The target is a polynucleotide kinase PNKP phosphatase domain-containing protein.

Target sequence: MSAKPCVIVDIDGTLAEFDAEKMRDWVLGSEKQWPPFFEAMADAPPNAAIHKLVALLNATEQAVVICSGRPAAFRLHTEAWLARHGIAYDGLYLRPDGDDGVADEEVKKGLLQQIVADGYRPWLAIDDRQAVVDFWRRAGLTCLQCAPGNF

Starting minibinder sequence: VDDDDDDDDYELELEAARAFRELRRRRSPDARREAIRLARRWGGATSARERRAVIREIRRVVAAYQ

A model of the two together, with the target as the first chain:
């Protein structure tokens, strides 16, 4: 009864029209390329459908928790992008320092434990990558698999 | 236009992000509703003056809900 229901929303390929593989190449390897990543993030548009869905969730006061494989070192830049597009959220959970080589679904397994420990009760996840969608479903969540807008 | 002071614009975005982070740390339902309203206002701001005004208001709300 005291746990707060929430919807979990991914960023790259879900809320943002941003290539998650390019993000990984720039900032999760041994040779980090911060300036190209910052520029690409600044130019990334939101996925219009997911942006609207999050706005609707916020209008009903449903808690929105953002859960992403982006490194925690980029927290402020990620927060800036979310703010630029008027995206409100109740929590932001990012890839811990030192986990650059860990697969996204394993990172999100640890982040889910943290989300629950922080008093949330997730009931829906929105994500685009099949391995992560499979993880959310194995964890007992309904997961909406979105298609980023590039064809 | 935007090619003269792009660094100053991005500094304002980072400043706003810090202010919103402080607002999210409040546990008041009223502060949450203000955060939603202010996020929309920030996303719609088109001038540095408007952006600075939004940042000031975020900080005022943060102070009110300590």
């Amino acid at each position: 009864m005291s746990a707060k229901p929430c919807v979990i929303v991914d960023i790259d390929g879900t809320l943002a029209e941003f290539d998650a593989e390019k993000m990984r190449d720039w900032v999760l390897g041994s040779e980090k390329q911060w300036p190209p990543f910052f520029e690409a993030m600044a130019d990334a548009p939101p996925n219009a459908a997911i942006h609207k869905l999050v706005a609707l969730l916020n209008a009903t006061e449903q808690a929105v928790v953002i859960c992403s494989g982006r490194p925690a070192a980029f927290r402020l830049h990620t927060e800036a992008w979310l703010a630029r597009h008027g995206i409100a959220y109740d929590g932001l959970y990012l890839r811990p320092d030192g986990d650059d080589g860990v697969a996204d679904e394993e990172v999100k397994k640890g982040l889910l434990q943290q989300i629950v420990a922080d008093g949330y009760r997730p009931w829906l996840a929105i994500d685009d990558r099949q391995a992560v969608v499979d993880f959310w479903r194995r964890a007992g969540l309904t997961c909406l698999q979105c298609a980023p807008g590039n064809f | 236009v935007d090619d003269d002071d792009d660094d100053d614009d991005y500094e304002l975005e980072l400043e706003a992000a810090r202010a919103f982070r402080e607002l999210r740390r409040r546990r008041s339902p009223d502060a949450r509703r203000e955060a939603i309203r202010l996020a929309r206002r920030w996303g719609g701001a088109t001038s540095a003056r408007e952006r600075r005004a939004v940042i000031r208001e975020i900080r005022r709300v943060v102070a009110a809900y300590q």

All structures and binding effects here are computational predictions; none was measured.

Does Y10F/R18M/R32L help or hurt binding? In the binder's first helix, Tyr10 rests on target His77 and Arg18 on target Leu76. In its second, Arg32 forms a salt bridge with target Asp90, hydrogen-bonds to Asn58 and the Gln62 backbone, and touches Glu61.

Prediction: It hurts badly, leaving no reliable binding pose. Leucine cannot make Arg32's polar bonds, a plausible cause, though the three changes cannot be separated.

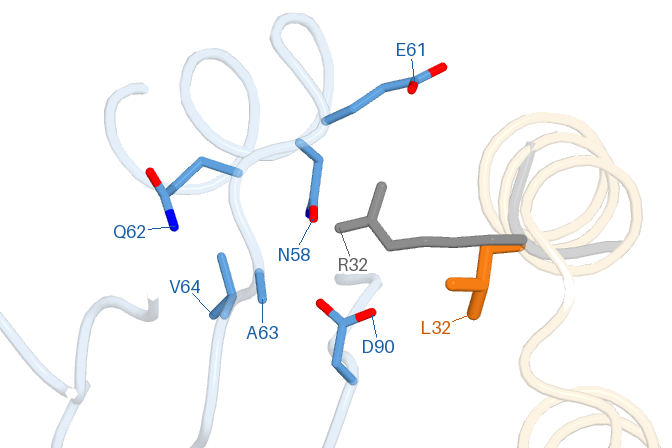
R32L overlaid on the earlier pose near target Asn58, Gln62 and Asp90, with the old side chain gray, the new one orange and target residues blue. Dashes in these pictures mark polar contacts in a single prediction; only those that persist from model to model count as bonds in the text.

Would you regret ordering R32T? This changes only the binder arginine that links target Asn58, Gln62 and Asp90.

Prediction: Probably; binding gets far worse, and the binder's placement becomes uncertain. Threonine is polar but short and uncharged, which suggests that this site needs arginine's reach, its charge or both.

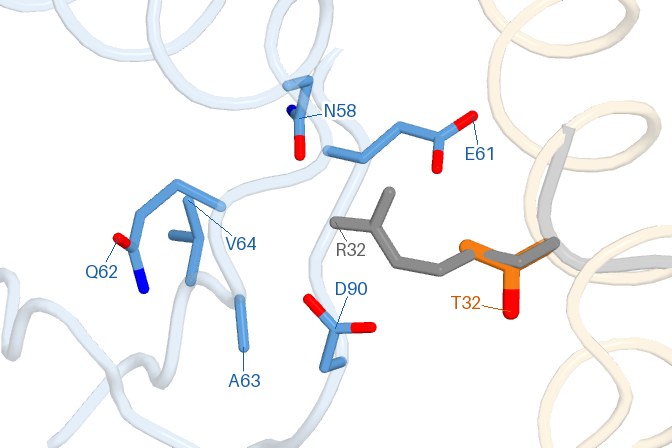
R32T overlaid on the earlier pose near target Asn58, Gln62 and Asp90.

What is the verdict on R18E? It reverses the charge of the first-helix residue lying against target Leu76.

Prediction: A major hindrance. Glu18 only grazes Leu76. Arginine's long hydrocarbon stem can cover a leucine, whereas glutamate probably offers too little nonpolar surface and brings its charge too close.

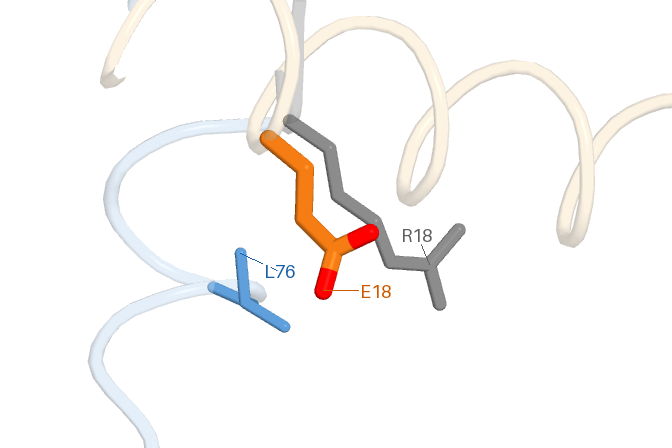
R18E beside target Leu76.

Is E13Q a downgrade from the best design so far, still the starting sequence? Binder Glu13, in the first helix, forms a salt bridge with target Arg84.

Prediction: Yes, a steep one. Gln13 still touches Arg84, but the salt bridge is gone. Binder Ala39 gains contact with target Ala88, and binder Trp42 with Arg84 and the Ala83 backbone, without making up the loss. Glutamine is close to glutamate in shape, so the negative charge is probably what matters.

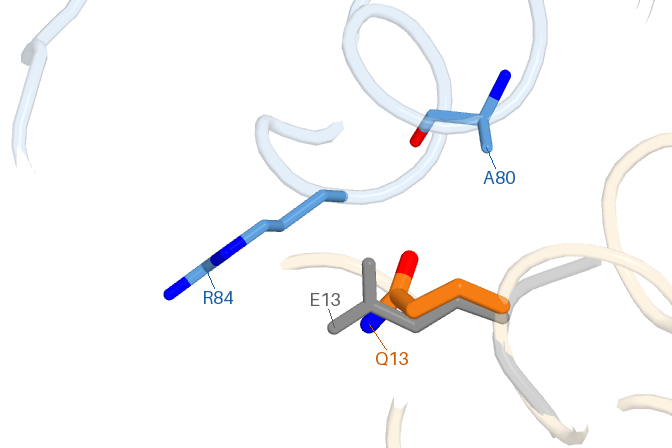
E13Q with target Ala80 and Arg84.

Is binding preserved, improved or reduced after R24W/R33Y/G43N? Binder Arg24, in the first helix, pairs with target Glu79 and both hydrogen-bonds to and leans on Tyr89. In the second helix, Arg33 brushes target Glu61, while Gly43 skims Ala83, Arg84 and Gly86.

Prediction: Greatly reduced, with no dependable pose. Losing Arg24's salt bridge is a likely contributor, although either other change could add to the damage.

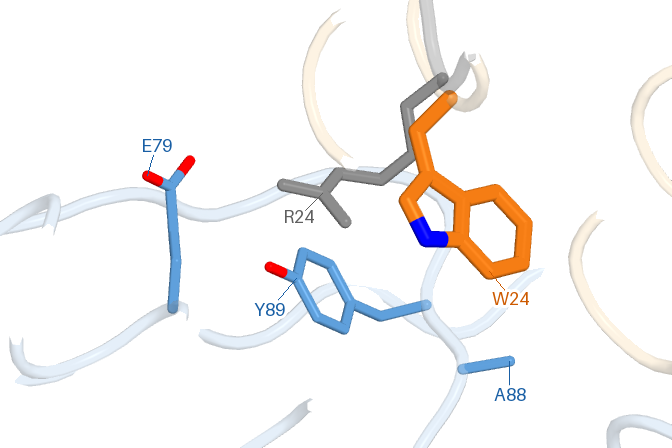
R24W overlaid on the earlier pose near target Glu79, Ala88 and Tyr89.

Does Y10H/R32Y/A39L hurt or help? Binder Tyr10 contacts target His77, Arg32 bridges to Asp90, and Ala39, in the second helix, sits against the target's loop at Gly86.

Prediction: It hurts severely, and no convincing complex forms. Tyrosine lacks the charge to pair with Asp90, and leucine may crowd the loop, but neither effect is isolated.

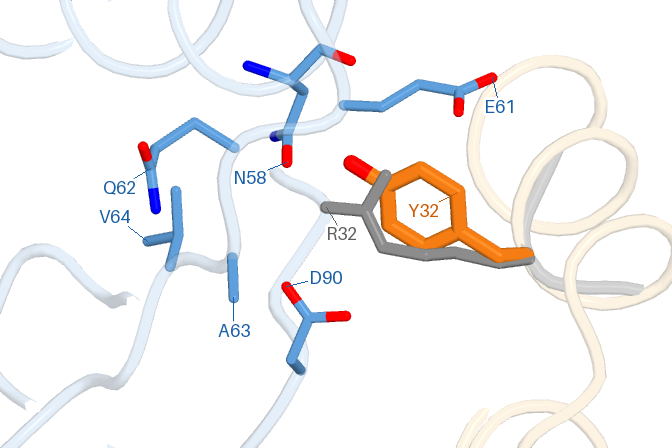
R32Y overlaid on the earlier pose near target Asn58, Gln62 and Asp90.

Is Y10Q/W42R/G43I an order you would regret? Binder Tyr10 and Trp42 lay their rings on target His77 and Ala83, respectively, and Gly43 lightly meets Ala83, Arg84 and Gly86.

Prediction: Probably; binding is much worse and the pose is unresolved. Two aromatic contacts are replaced at once. Arg42 might also repel target Arg84, and isoleucine may not fit where glycine did.

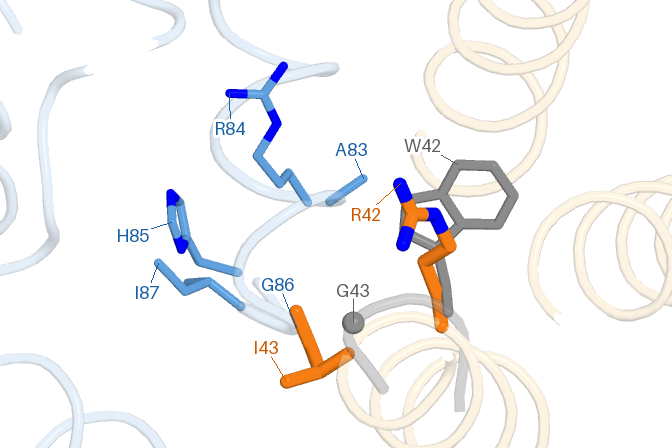
G43I and W42R overlaid on the earlier pose near target Ala83, Arg84 and Gly86.

Is E13D/A17Y/R21L a help, a hindrance or neither? Along the binder's first helix, Glu13 pairs with target Arg84, Ala17 nestles against Glu79 and Ala80, and Arg21 pairs with Glu79.

Prediction: A serious hindrance, with no trustworthy placement. Aspartate shortens one charged arm, leucine removes another, and tyrosine adds bulk where the helices meet closely. Any of these could be responsible.

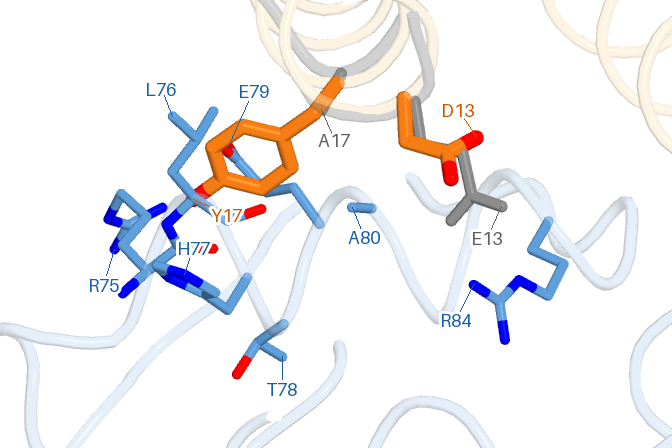
A17Y and E13D overlaid on the earlier pose near target Glu79, Ala80 and Arg84.

Should A17D/F20I/R33W count as a downgrade? Binder Ala17 faces target Glu79 and Ala80, Phe20 covers Ala83 from the same helix, and Arg33 just reaches Glu61.

Prediction: Yes, a large one; the binder finds no settled position. Aspartate would put a negative charge beside Glu79, and isoleucine may cover Ala83 less well, though their separate effects are unknown.

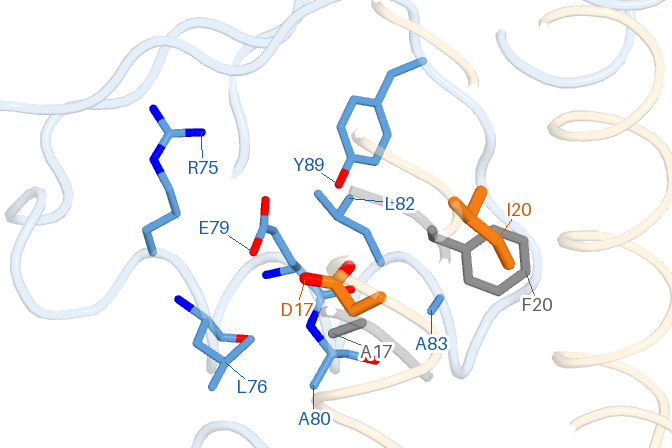
A17D and F20I overlaid on the earlier pose near target Glu79, Ala80 and Ala83.

What happens to binding with F20V alone? This shrinks the binder side chain whose ring lies over target Ala83.

Prediction: It is sharply reduced, and the docking becomes unreliable. Valine is still hydrophobic, so the likely problem is size and shape: a target alanine protrudes so little that the binder must fill the gap.

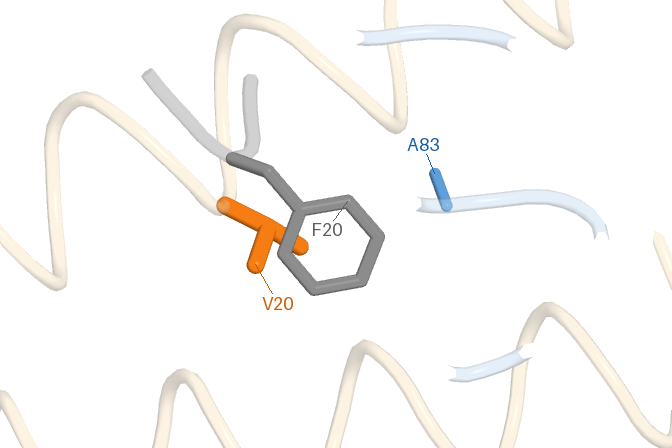
F20V overlaid on the earlier pose beside target Ala83.

Does W42F help or hurt? Binder Trp42 contacts that same target Ala83 from the second helix.

Prediction: It helps, and this variant becomes the best design so far. Phe42 keeps the Ala83 contact. Binder Glu13 now nestles against target Arg84 and binder Ala39 meets Ala88, although Arg32 loses its hydrogen bond to Asn58. The smaller ring may let the helices seat more snugly.

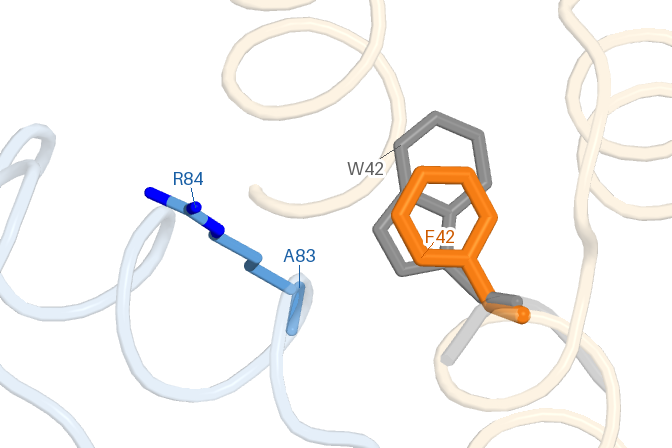
W42F with target Ala83 and Arg84.

With W42F carried forward, would you regret adding Y10L/R32N/R40L? Binder Tyr10 now hydrogen-bonds to target His77 as well as touching it. Arg32 holds Asp90 and the Gln62 backbone, and Arg40, also in the second helix, grazes Gly86.

Prediction: Probably; binding falls a long way, with no credible pose. Short, neutral asparagine cannot keep the Asp90 salt bridge, echoing R32T, but the two leucines may contribute too.

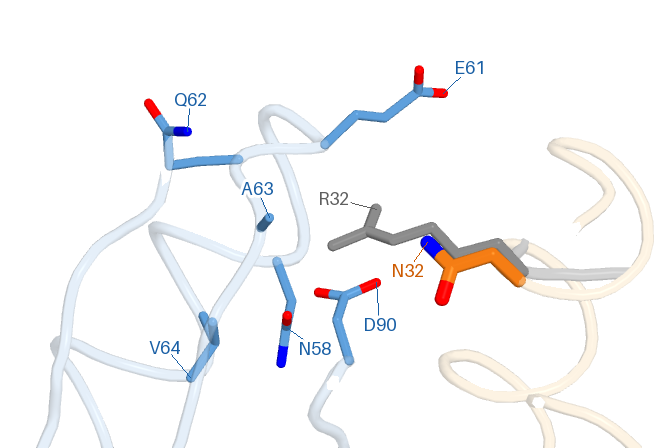
R32N overlaid on the earlier pose near target Asn58, Gln62 and Asp90.

What is the verdict on R51Q? Arg51, in the binder's third helix, makes only glancing contact with target Arg84.

Prediction: Neither help nor hindrance, really. Gln51 has no lasting contact with the target, and the position seems too peripheral to matter much. The change is not kept.

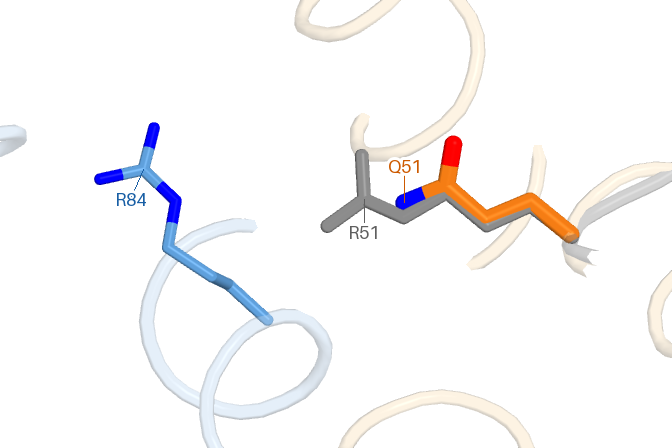
R51Q with target Arg84.

Is D3P/R18L/A35R a downgrade from the W42F design? Binder Asp3, in the opening loop, and Ala35, in the second helix, have no stable target contacts. Arg18 lies against target Leu76.

Prediction: No, an upgrade, and all three changes join the best design so far. Arg35 forms a salt bridge with target Asp90 and a hydrogen bond to the Tyr89 backbone. Leu18 keeps the Leu76 contact, while Pro3 has no steady partner. Binder Arg24 also reaches Asp90, and Arg32 regains its bond to Asn58. The added polar bonds and the leucine pairing are both plausible reasons, but no variant separates them.

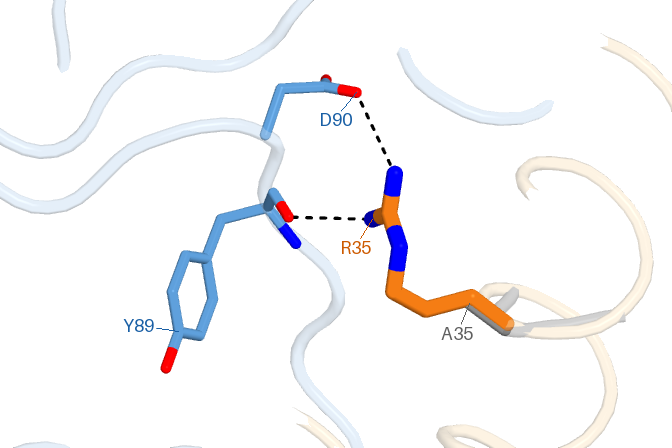
A35R with target Tyr89 and Asp90.

Is binding preserved, improved or reduced by adding A17N? Binder Ala17 tucks its methyl group against target Glu79 and Ala80.

Prediction: Greatly reduced. Asn17 hydrogen-bonds to Glu79, and binder Tyr10 and Glu13 gain contacts with His77 and Ala80. However, binder Leu18 loses Leu76, Phe20 loses Ala83 and Arg24 loses its contact with Asp90, while Arg21 comes near the like-charged target Arg75. The larger side chain probably shifts the helix, costing more than the new bonds return.

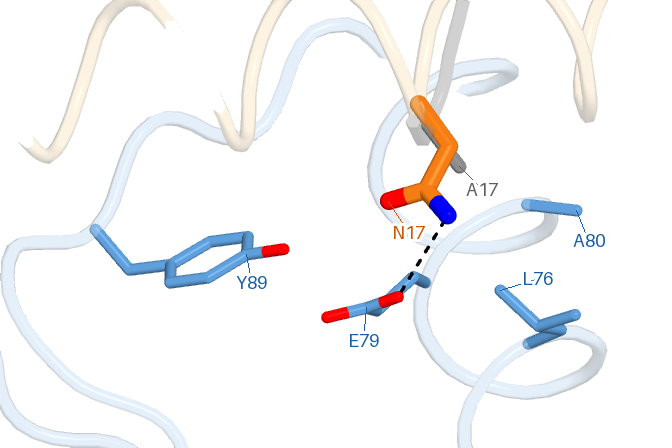
A17N with target Leu76, Glu79, Ala80 and Tyr89.

Does R32E hurt or help? Binder Arg32 bonds to target Asn58 and the Gln62 backbone, and now shares Asp90 with Arg35.

Prediction: It hurts greatly, and no clear binding mode remains. Glutamate cannot donate those hydrogen bonds and probably repels Asp90, even with Arg35 nearby.

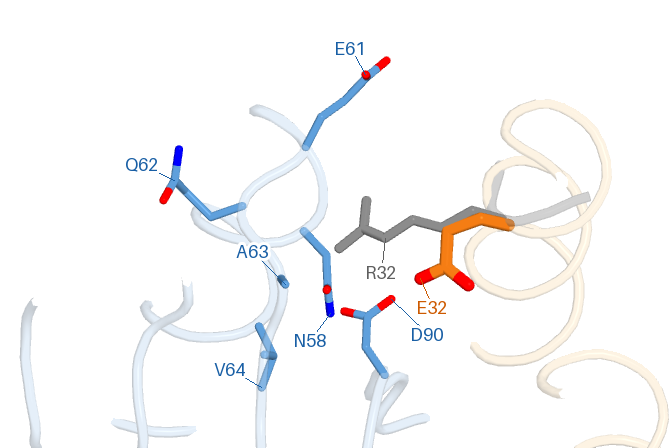
R32E overlaid on the earlier pose near target Asn58, Gln62 and Asp90.

Would you regret ordering F20H/R32Q/R33S? Binder Phe20 covers target Ala83, Arg32 ties together Asn58, Gln62 and Asp90, and Arg33 has no consistent target contact.

Prediction: Probably; binding is far worse and the pose is in doubt. Histidine is more polar than phenylalanine, and glutamine cannot form a salt bridge. Both positions were sensitive to single changes, so either could explain the result.

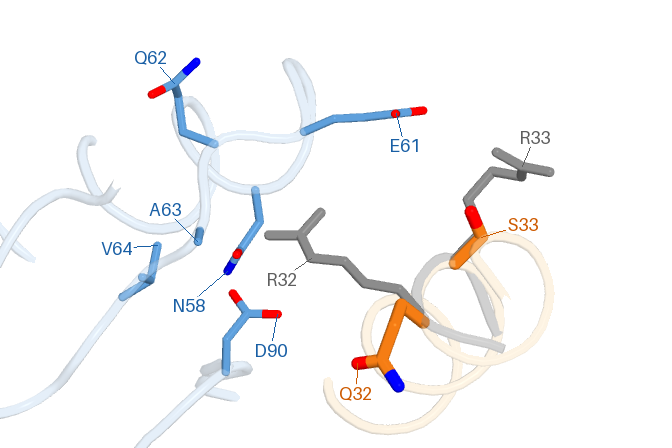
R32Q and R33S overlaid on the earlier pose near target Asn58, Gln62 and Asp90.

The best design overall carries D3P/R18L/A35R/W42F. It is predicted to bind far better than the starting design, with a confidently modelled interface.

Final sequence: VDPDDDDDDYELELEAALAFRELRRRRSPDARRERIRLARRFGGATSARERRAVIREIRRVVAAYQ

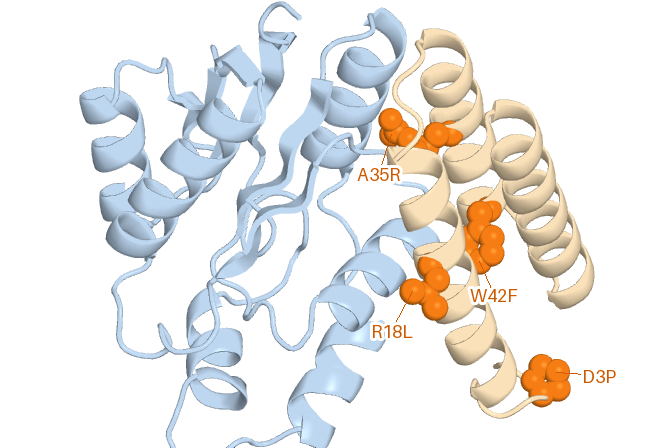
The final complex, with the target pale blue, the binder pale orange and the side chains that differ from the start as orange spheres.

What does this target want from a binder? The predictions favor complementary charges around a closely fitted nonpolar middle. Binder Glu13 pairs with target Arg84, Arg21 and Arg24 with Glu79, and Arg32 and Arg35 with Asp90. Arg24 and Arg35 also hydrogen-bond to Tyr89, and Arg32 to Asn58 and Gln62. Single changes support the need for Glu13 and Arg32; the case for the other arginines rests on contacts and combined changes.

In the middle, the predictions favor a small alanine at binder position 17 and phenylalanines at 20 and 42 over target Ala83. Binder Leu14 and Leu18 cover target Leu76, while Ile36 and Ala39 meet Ala88. Binder Tyr10 was never changed alone, so its importance remains open.

The predictions argue against neutralizing binder position 13, replacing Arg32, enlarging Ala17, shrinking Phe20 to valine or putting glutamate at 18. They also suggest that a new hydrogen bond is a poor trade when it disturbs the surrounding fit.